User: The target is electron transfer flavoprotein subunit alpha from Salmonella enterica I.

Target sequence: MASLVIAEHNGNTLLPSTLSTITAAKAINSDIDILMLGYGIESIAVKASHIQGISTVFVADSPLFEHLLAENVEKQISYFLNSGKNHYQSILFPASSFGKNCAPRLAAKLDVSQISDITRVIDQHTFERPIYAGNAIATVHSDDEYKVITVRPTSFAAAAAVAEDEGKAPLNLQRLFLVQIR

Starting minibinder: GHLIIKLKKPIDKNISEEELNKIVDKISKELGIDFDEVKRKFEEELKKSKSDDKEITVTPTFEVN

A model of the two together, with the target as the first chain:
């Protein structure tokens, strides 16, 4: 079983919210892939491929993703999931404006309830999230085939820093076939 | 799936019906679950707490299926 982290970046660097999301994913299972969408993002993807505990970084680099419109992001993620090579039971976004825009569309497409704003991972099926303006905690158990999760970045420590020496070591970086927009 | 709801702060055992309904409404809408089911579970927690006259508050924890 694997988890997929949808990376958040600003066009130049991977944002800390993604590093926190990776930590949440590590609490679910050890096999973690990153999916990064954008335009002109190859250097960011290379750096992400060196984060400790990451198996593969998948990159969709196209003008189609320059502004990360939620419809285009959802279509590419759905296309990737249907490729059939890896099965991800958990797809995690940062609980940022990016994640809040994109995660609901994916959850709707997959016909599952989104598990929003998690502050703790109990196990691969069970998560805590704040409710009632933070005055109550909901512990959510889900047996859904796909879990679409947004992660509260302030509740998880940032994953280990990317190593500076990239040398000639193999990169776990794969470029995706792009979804065709009609 | 199922939910376990735990309040983080105690509430007065003698909370008014109006204030209880406000809490229940917010929780039920946020989680998309039936208002009457959440309210019934809250009332069960309040009833259990009445057996101890030394306590004036309760911190509800309950499960919703």

Reply: All structures here are predicted, and changes in binding are computed from them rather than measured.

User: What does p.His2Trp/p.Leu3Ile do in the binder's first strand?

Reply: It is predicted to be beneficial and becomes the incumbent. Trp2 keeps histidine's backbone hydrogen bond and packing with target His141, and its larger ring also reaches target Thr139. Ile3, like leucine, rests on target Val140. Elsewhere, binder Gly1 gains a hydrogen bond to target Asp143, Ile5 meets target Ile131, and Leu7 shifts from target Ala136 to Tyr132, which binder Ile27 releases. Broader packing may help, though neither substitution is isolated.

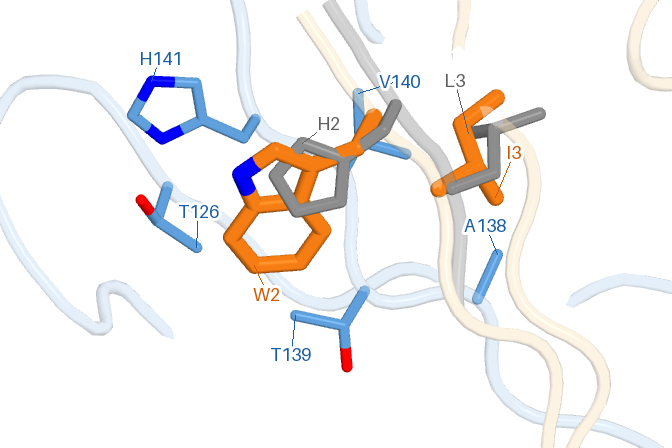
p.His2Trp/p.Leu3Ile near target Thr139, Val140 and His141, with old side chains gray, new ones orange and target residues blue. Dashes in these pictures mark polar contacts in a single prediction; the text goes by what most predictions agree on, which may be fewer bonds.

User: What about p.Trp2Lys/p.Lys6Arg/p.Ile23Glu/p.Glu30Pro?

Reply: The calculation strongly disfavors it, and the binder cannot be placed reliably. In the incumbent's first helix, Ile23 touches target Tyr132, while Glu30 forms a salt bridge with target Arg129 and a hydrogen bond to the Tyr132 backbone. Proline could distort this helix.

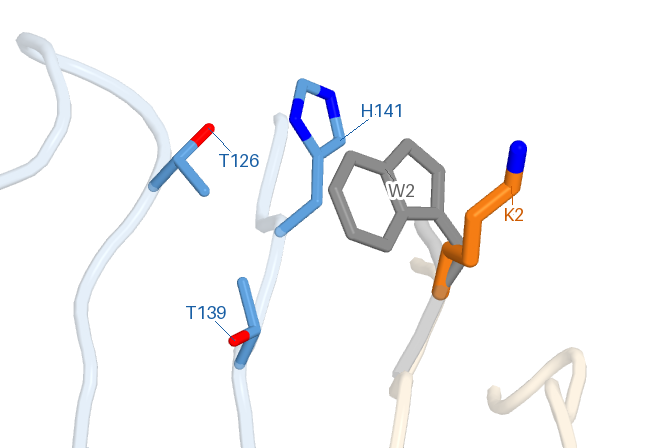
p.Trp2Lys beside target Thr139 and His141.

User: And p.Gly1Thr/p.Lys6Tyr/p.Glu30Leu/p.Leu31Asp?

Reply: This is predicted to be highly deleterious, with no dependable bound structure. Binder Glu30 and Leu31 both lie against target Ile131 in the incumbent. Removing the salt bridge while placing aspartate at a hydrophobic contact is a plausible cause.

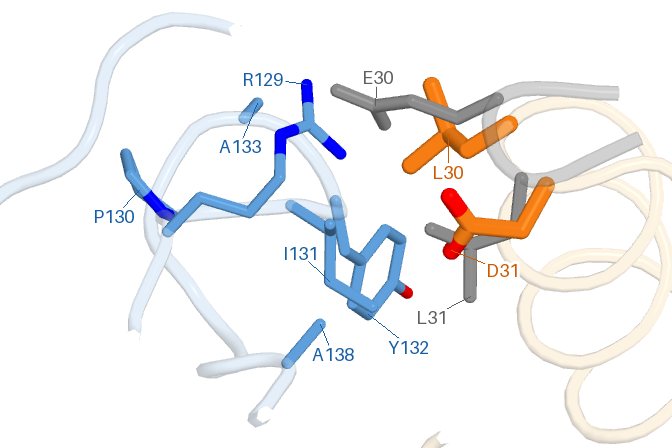
p.Glu30Leu/p.Leu31Asp near target Arg129, Ile131 and Tyr132.

User: How does p.Trp2Phe/p.Leu7Lys/p.Ile27Asp/p.Glu30Ser fare?

Reply: It is predicted to diminish binding sharply, and its placement is uncertain. Binder Leu7 and Ile27 normally cover target Tyr132 and Ile131, respectively. Charged replacements probably suit these surfaces poorly, since burying a charge means stripping away its water.

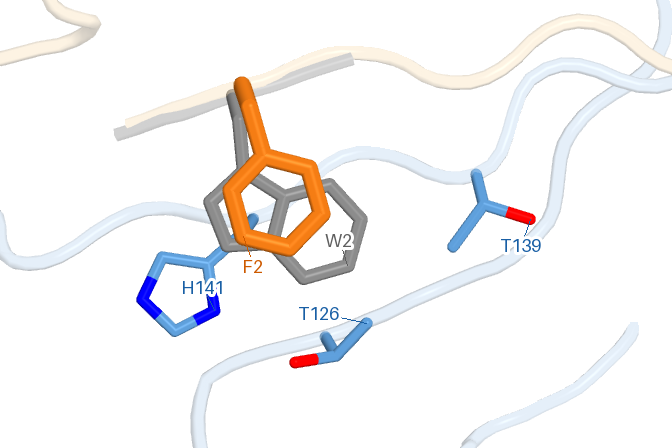
p.Trp2Phe beside target Thr139 and His141.

User: What happens with p.Lys6Arg/p.Lys8Leu/p.Phe62Val?

Reply: The calculation favors it, so all three substitutions join the incumbent. Arg6 retains the backbone hydrogen bond with target Ile137. In the following loop, Leu8 gives up lysine's contacts with target Gly134 but keeps those with Asn135 and Ile137, where a nonpolar side chain may fit better. Binder Ile27 regains target Tyr132, while Ile5 eases off target Ile131. Position 62, in the second strand, has no lasting target contact either way. The credit cannot be divided.

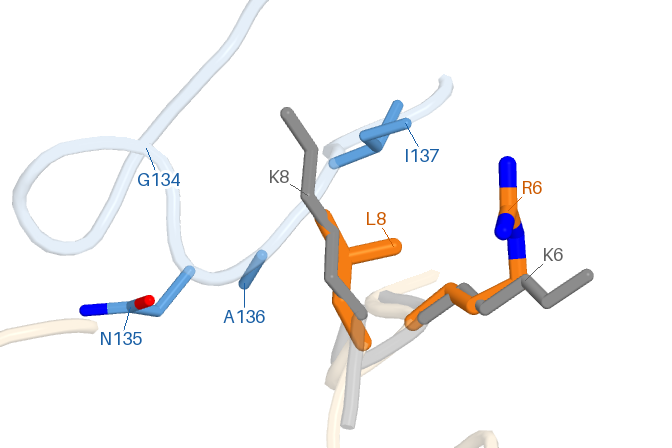
p.Lys6Arg/p.Lys8Leu near target Gly134, Asn135 and Ile137.

User: What about p.Trp2Leu/p.Glu30Leu?

Reply: The pair is predicted to be severely deleterious and yields no trustworthy pose. Leucine offers neither tryptophan's broad face for target Thr139 and His141 nor glutamate's charge for target Arg129. Either loss might be responsible.

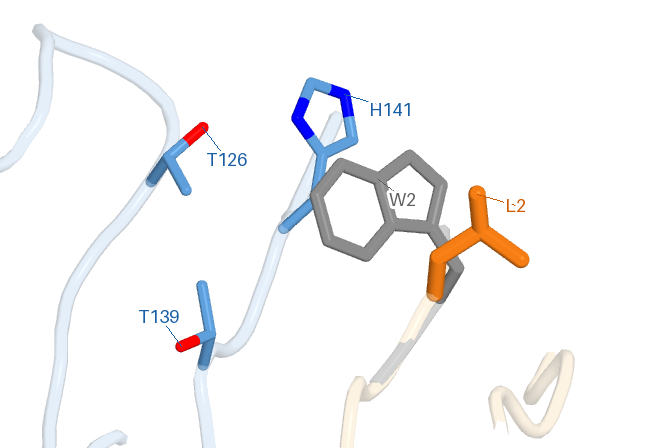
p.Trp2Leu beside target Thr139 and His141.

User: And p.Ile3Val/p.Arg6Gly/p.Leu8Met/p.Glu30Tyr?

Reply: It is heavily disfavored by the calculation, with no reliable docking. Glycine may loosen the binder strand where it pairs with target Ile137, and tyrosine puts a bulky, neutral ring where glutamate complements target Arg129.

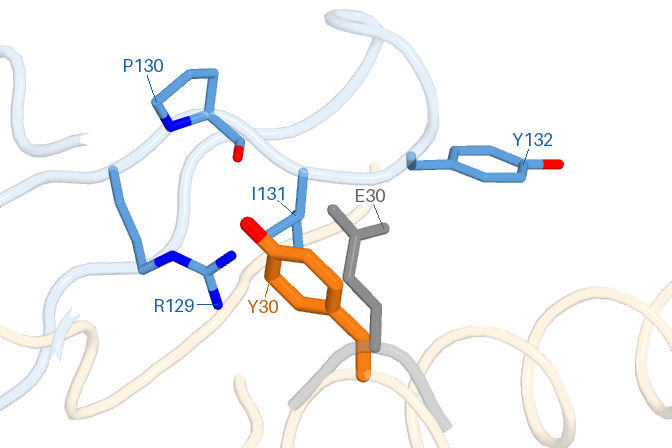
p.Glu30Tyr, laid onto the incumbent's pose, near target Arg129, Ile131 and Tyr132.

User: What does p.Arg6Val/p.Lys26Gln/p.Ile27Phe do?

Reply: It is predicted to diminish binding greatly. Val6 keeps the backbone bond to target Ile137, and Gln26 still touches target Tyr132. Phe27 adds target Ala136 to isoleucine's contacts with Ile131 and Tyr132. The contacts do not explain the drop, although the larger ring might strain helix packing.

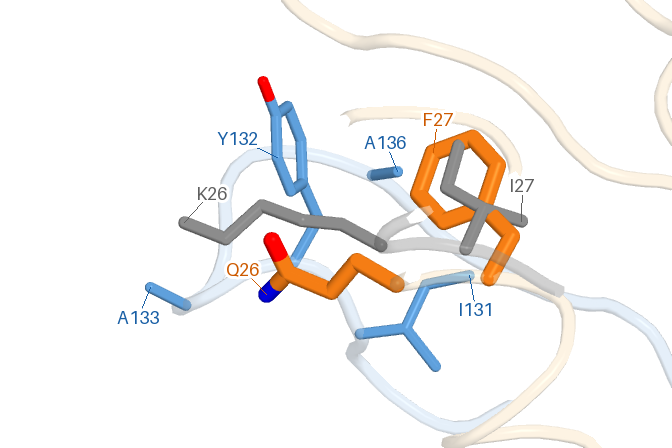
p.Lys26Gln/p.Ile27Phe near target Ile131, Tyr132 and Ala136.

User: How about p.Trp2Gln/p.Ile3Ser/p.Ile23Tyr/p.Glu30Leu?

Reply: A strongly deleterious effect is predicted, and the bound arrangement is unresolved. Smaller, polar residues at binder positions 2 and 3 would cover less of target Thr139 through His141. The helix substitutions could also disturb the fit around target Tyr132.

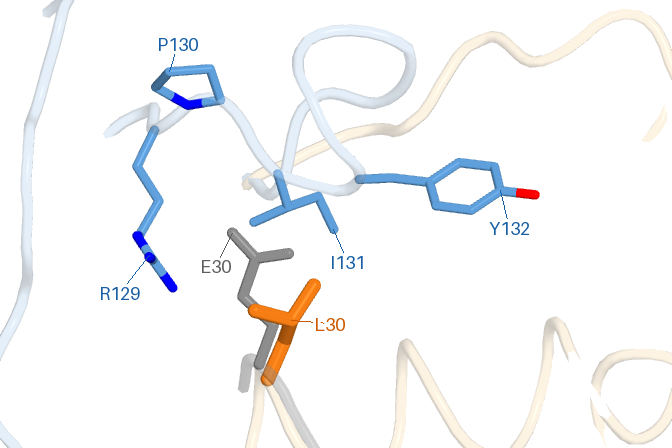
p.Glu30Leu, superimposed on the incumbent's pose, near target Arg129, Ile131 and Tyr132.

User: What happens with p.Trp2His/p.Ile3Leu/p.Arg6Lys?

Reply: Restoring these starting residues is strongly disfavored by the calculation. The backbone bonds and the contact with target Val140 persist, and binder Leu8 even gains target Ala136. His2, however, lacks tryptophan's packing on target Thr139, which may account for part of the decline.

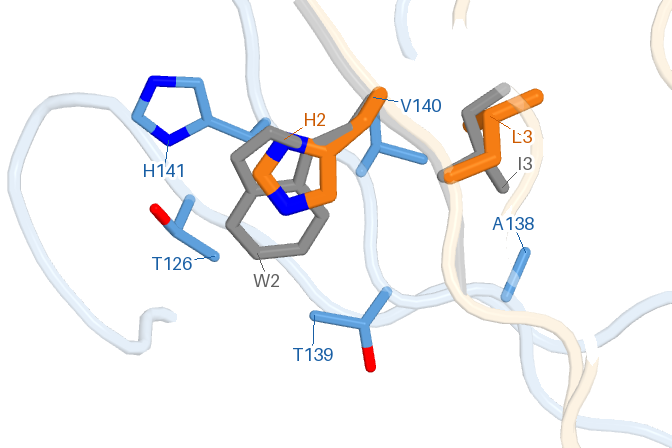
p.Trp2His/p.Ile3Leu near target Thr139, Val140 and His141.

User: And p.Trp2Asn/p.Ile3Val/p.Leu8Glu/p.Lys26Ser?

Reply: This variant is predicted to diminish binding substantially. Asn2 keeps only the backbone bond with target His141, and binder Leu7 loses target Tyr132. Val3 and Ser26 retain their partners. Glu8 adds target Ala136 but brings a charge beside target Ile137. Reduced nonpolar packing is one likely contributor.

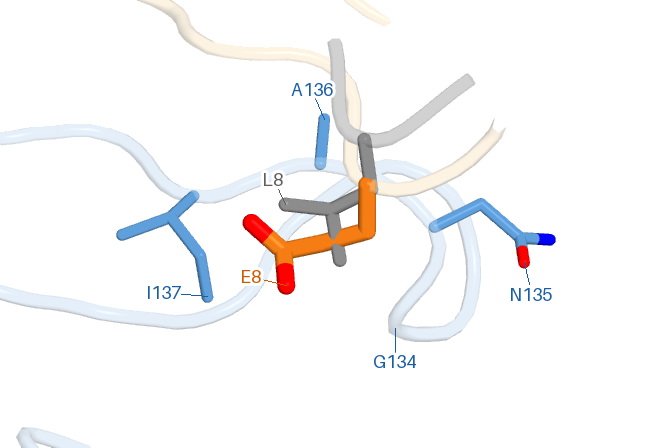
p.Leu8Glu near target Asn135, Ala136 and Ile137.

User: How does p.Trp2Tyr/p.Ile3Leu/p.Arg6Lys/p.Leu8Lys compare?

Reply: The calculation disfavors it by a wide margin. Leu3 and Lys6 preserve existing contacts, and Lys8 recovers its hydrogen bond to the target Gly134 backbone. Tyr2 lies against target His141 but misses Thr139, suggesting that an aromatic ring alone may not suffice, though the other substitutions could also matter.

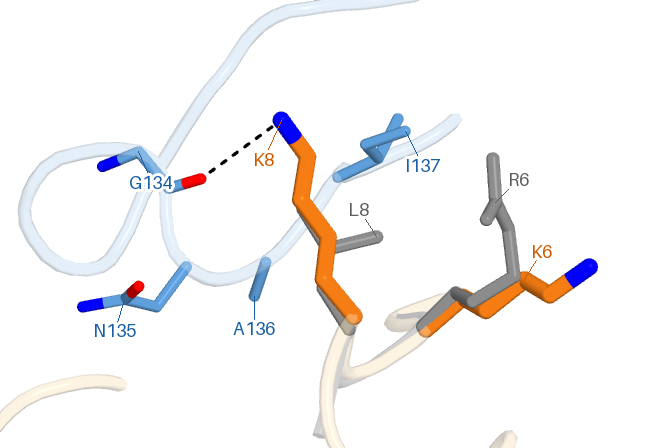
p.Arg6Lys/p.Leu8Lys near target Gly134, Asn135 and Ile137.

User: What about p.Ile4Glu/p.Lys9Gln/p.Ser49Gly/p.Asp52Leu?

Reply: It is predicted to boost binding and becomes the incumbent. Glu4 makes the same backbone hydrogen bond with target Thr139 as isoleucine. Binder loop positions 9, 49 and 52 have no persistent target contact before or after, so the contacts leave this gain unexplained.

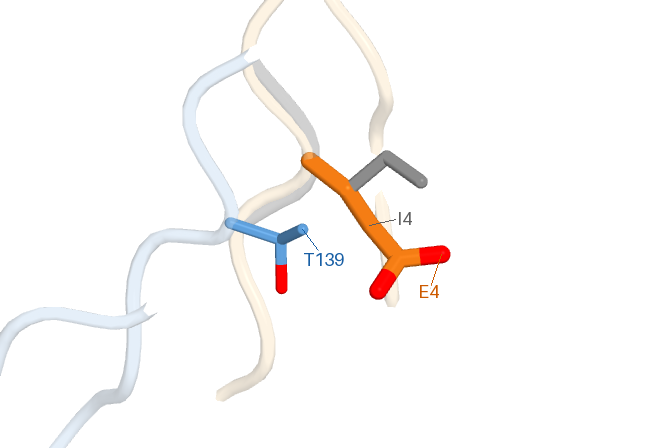
p.Ile4Glu beside target Thr139.

User: What does p.Ile5Tyr/p.Leu8Tyr/p.Glu30Arg do?

Reply: It is predicted to be very deleterious, and no convincing complex emerges. Binder Ile5 only grazes target Ile131 and Ile137, and tyrosines at 5 and 8 might crowd that region. Although this incumbent's Glu30 no longer shows the salt bridge, arginine there could repel target Arg129.

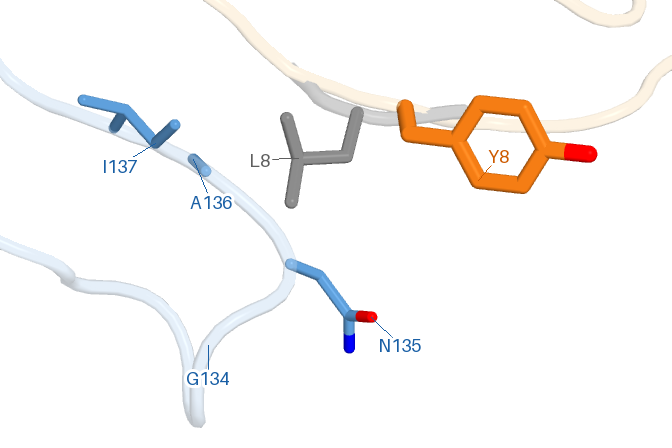
p.Leu8Tyr near target Asn135 and Ile137.

User: And p.Leu7Gln/p.Ile23Phe/p.Glu30Ala?

Reply: This combination is strongly disfavored by the calculation. Gln7 merely brushes target Tyr132, where leucine packs, while Phe23 maintains its contact with that ring. Ala30 still touches target Ile131 and hydrogen-bonds through its backbone to Arg129, but loses the bond to Tyr132. Binder Arg6 gains packing on target Ile137. A looser hold around target Tyr132 may outweigh these additions.

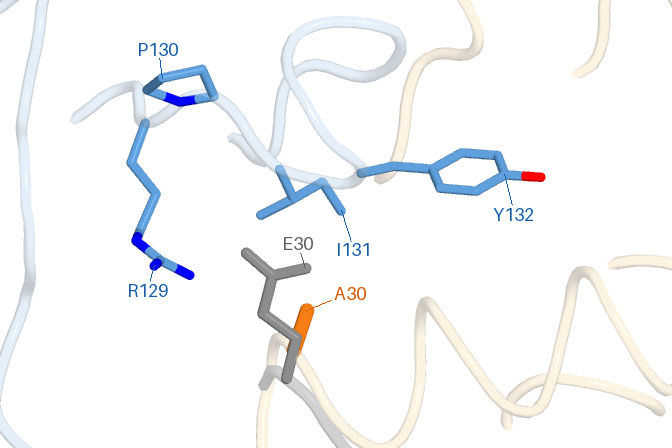
p.Glu30Ala near target Arg129, Ile131 and Tyr132.

User: Which design comes out best, and what does this target want from a binder?

Reply: The best carries p.His2Trp/p.Leu3Ile/p.Ile4Glu/p.Lys6Arg/p.Lys8Leu/p.Lys9Gln/p.Ser49Gly/p.Asp52Leu/p.Phe62Val. Together these are predicted to boost binding greatly over the start, with a confidently modelled interface.

Final sequence: GWIEIRLLQPIDKNISEEELNKIVDKISKELGIDFDEVKRKFEEELKKGKSLDKEITVTPTVEVN

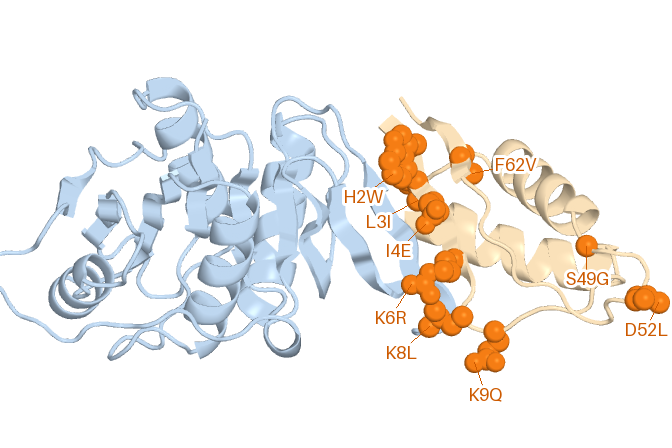
The final complex, with the target pale blue, the binder pale orange and side chains that differ from the start as orange spheres.

The predictions favor a binder strand and adjoining loop whose positions 2, 4, 6 and 8 pair through the backbone with target His141, Thr139, Ile137 and Asn135. The preferred side chains are a broad tryptophan at 2 across target Thr139 and His141, isoleucine at 3 on target Val140, and leucine at 8 against target Asn135 and Ile137. Positions 4 and 6 accommodate charged glutamate and arginine.

They also favor enclosing target Ile131 and Tyr132 with the binder's aliphatic Leu7, Ile23, Ile27 and Leu31, supported by Lys26 and by Glu30's hydrogen bond to the target backbone. Every variant replacing Trp2 or Glu30 is strongly disfavored, although neither is ever changed alone. The calculations argue for keeping both, and for avoiding charged or polar residues at those aliphatic positions, with caution about aromatic bulk at 23 and 27.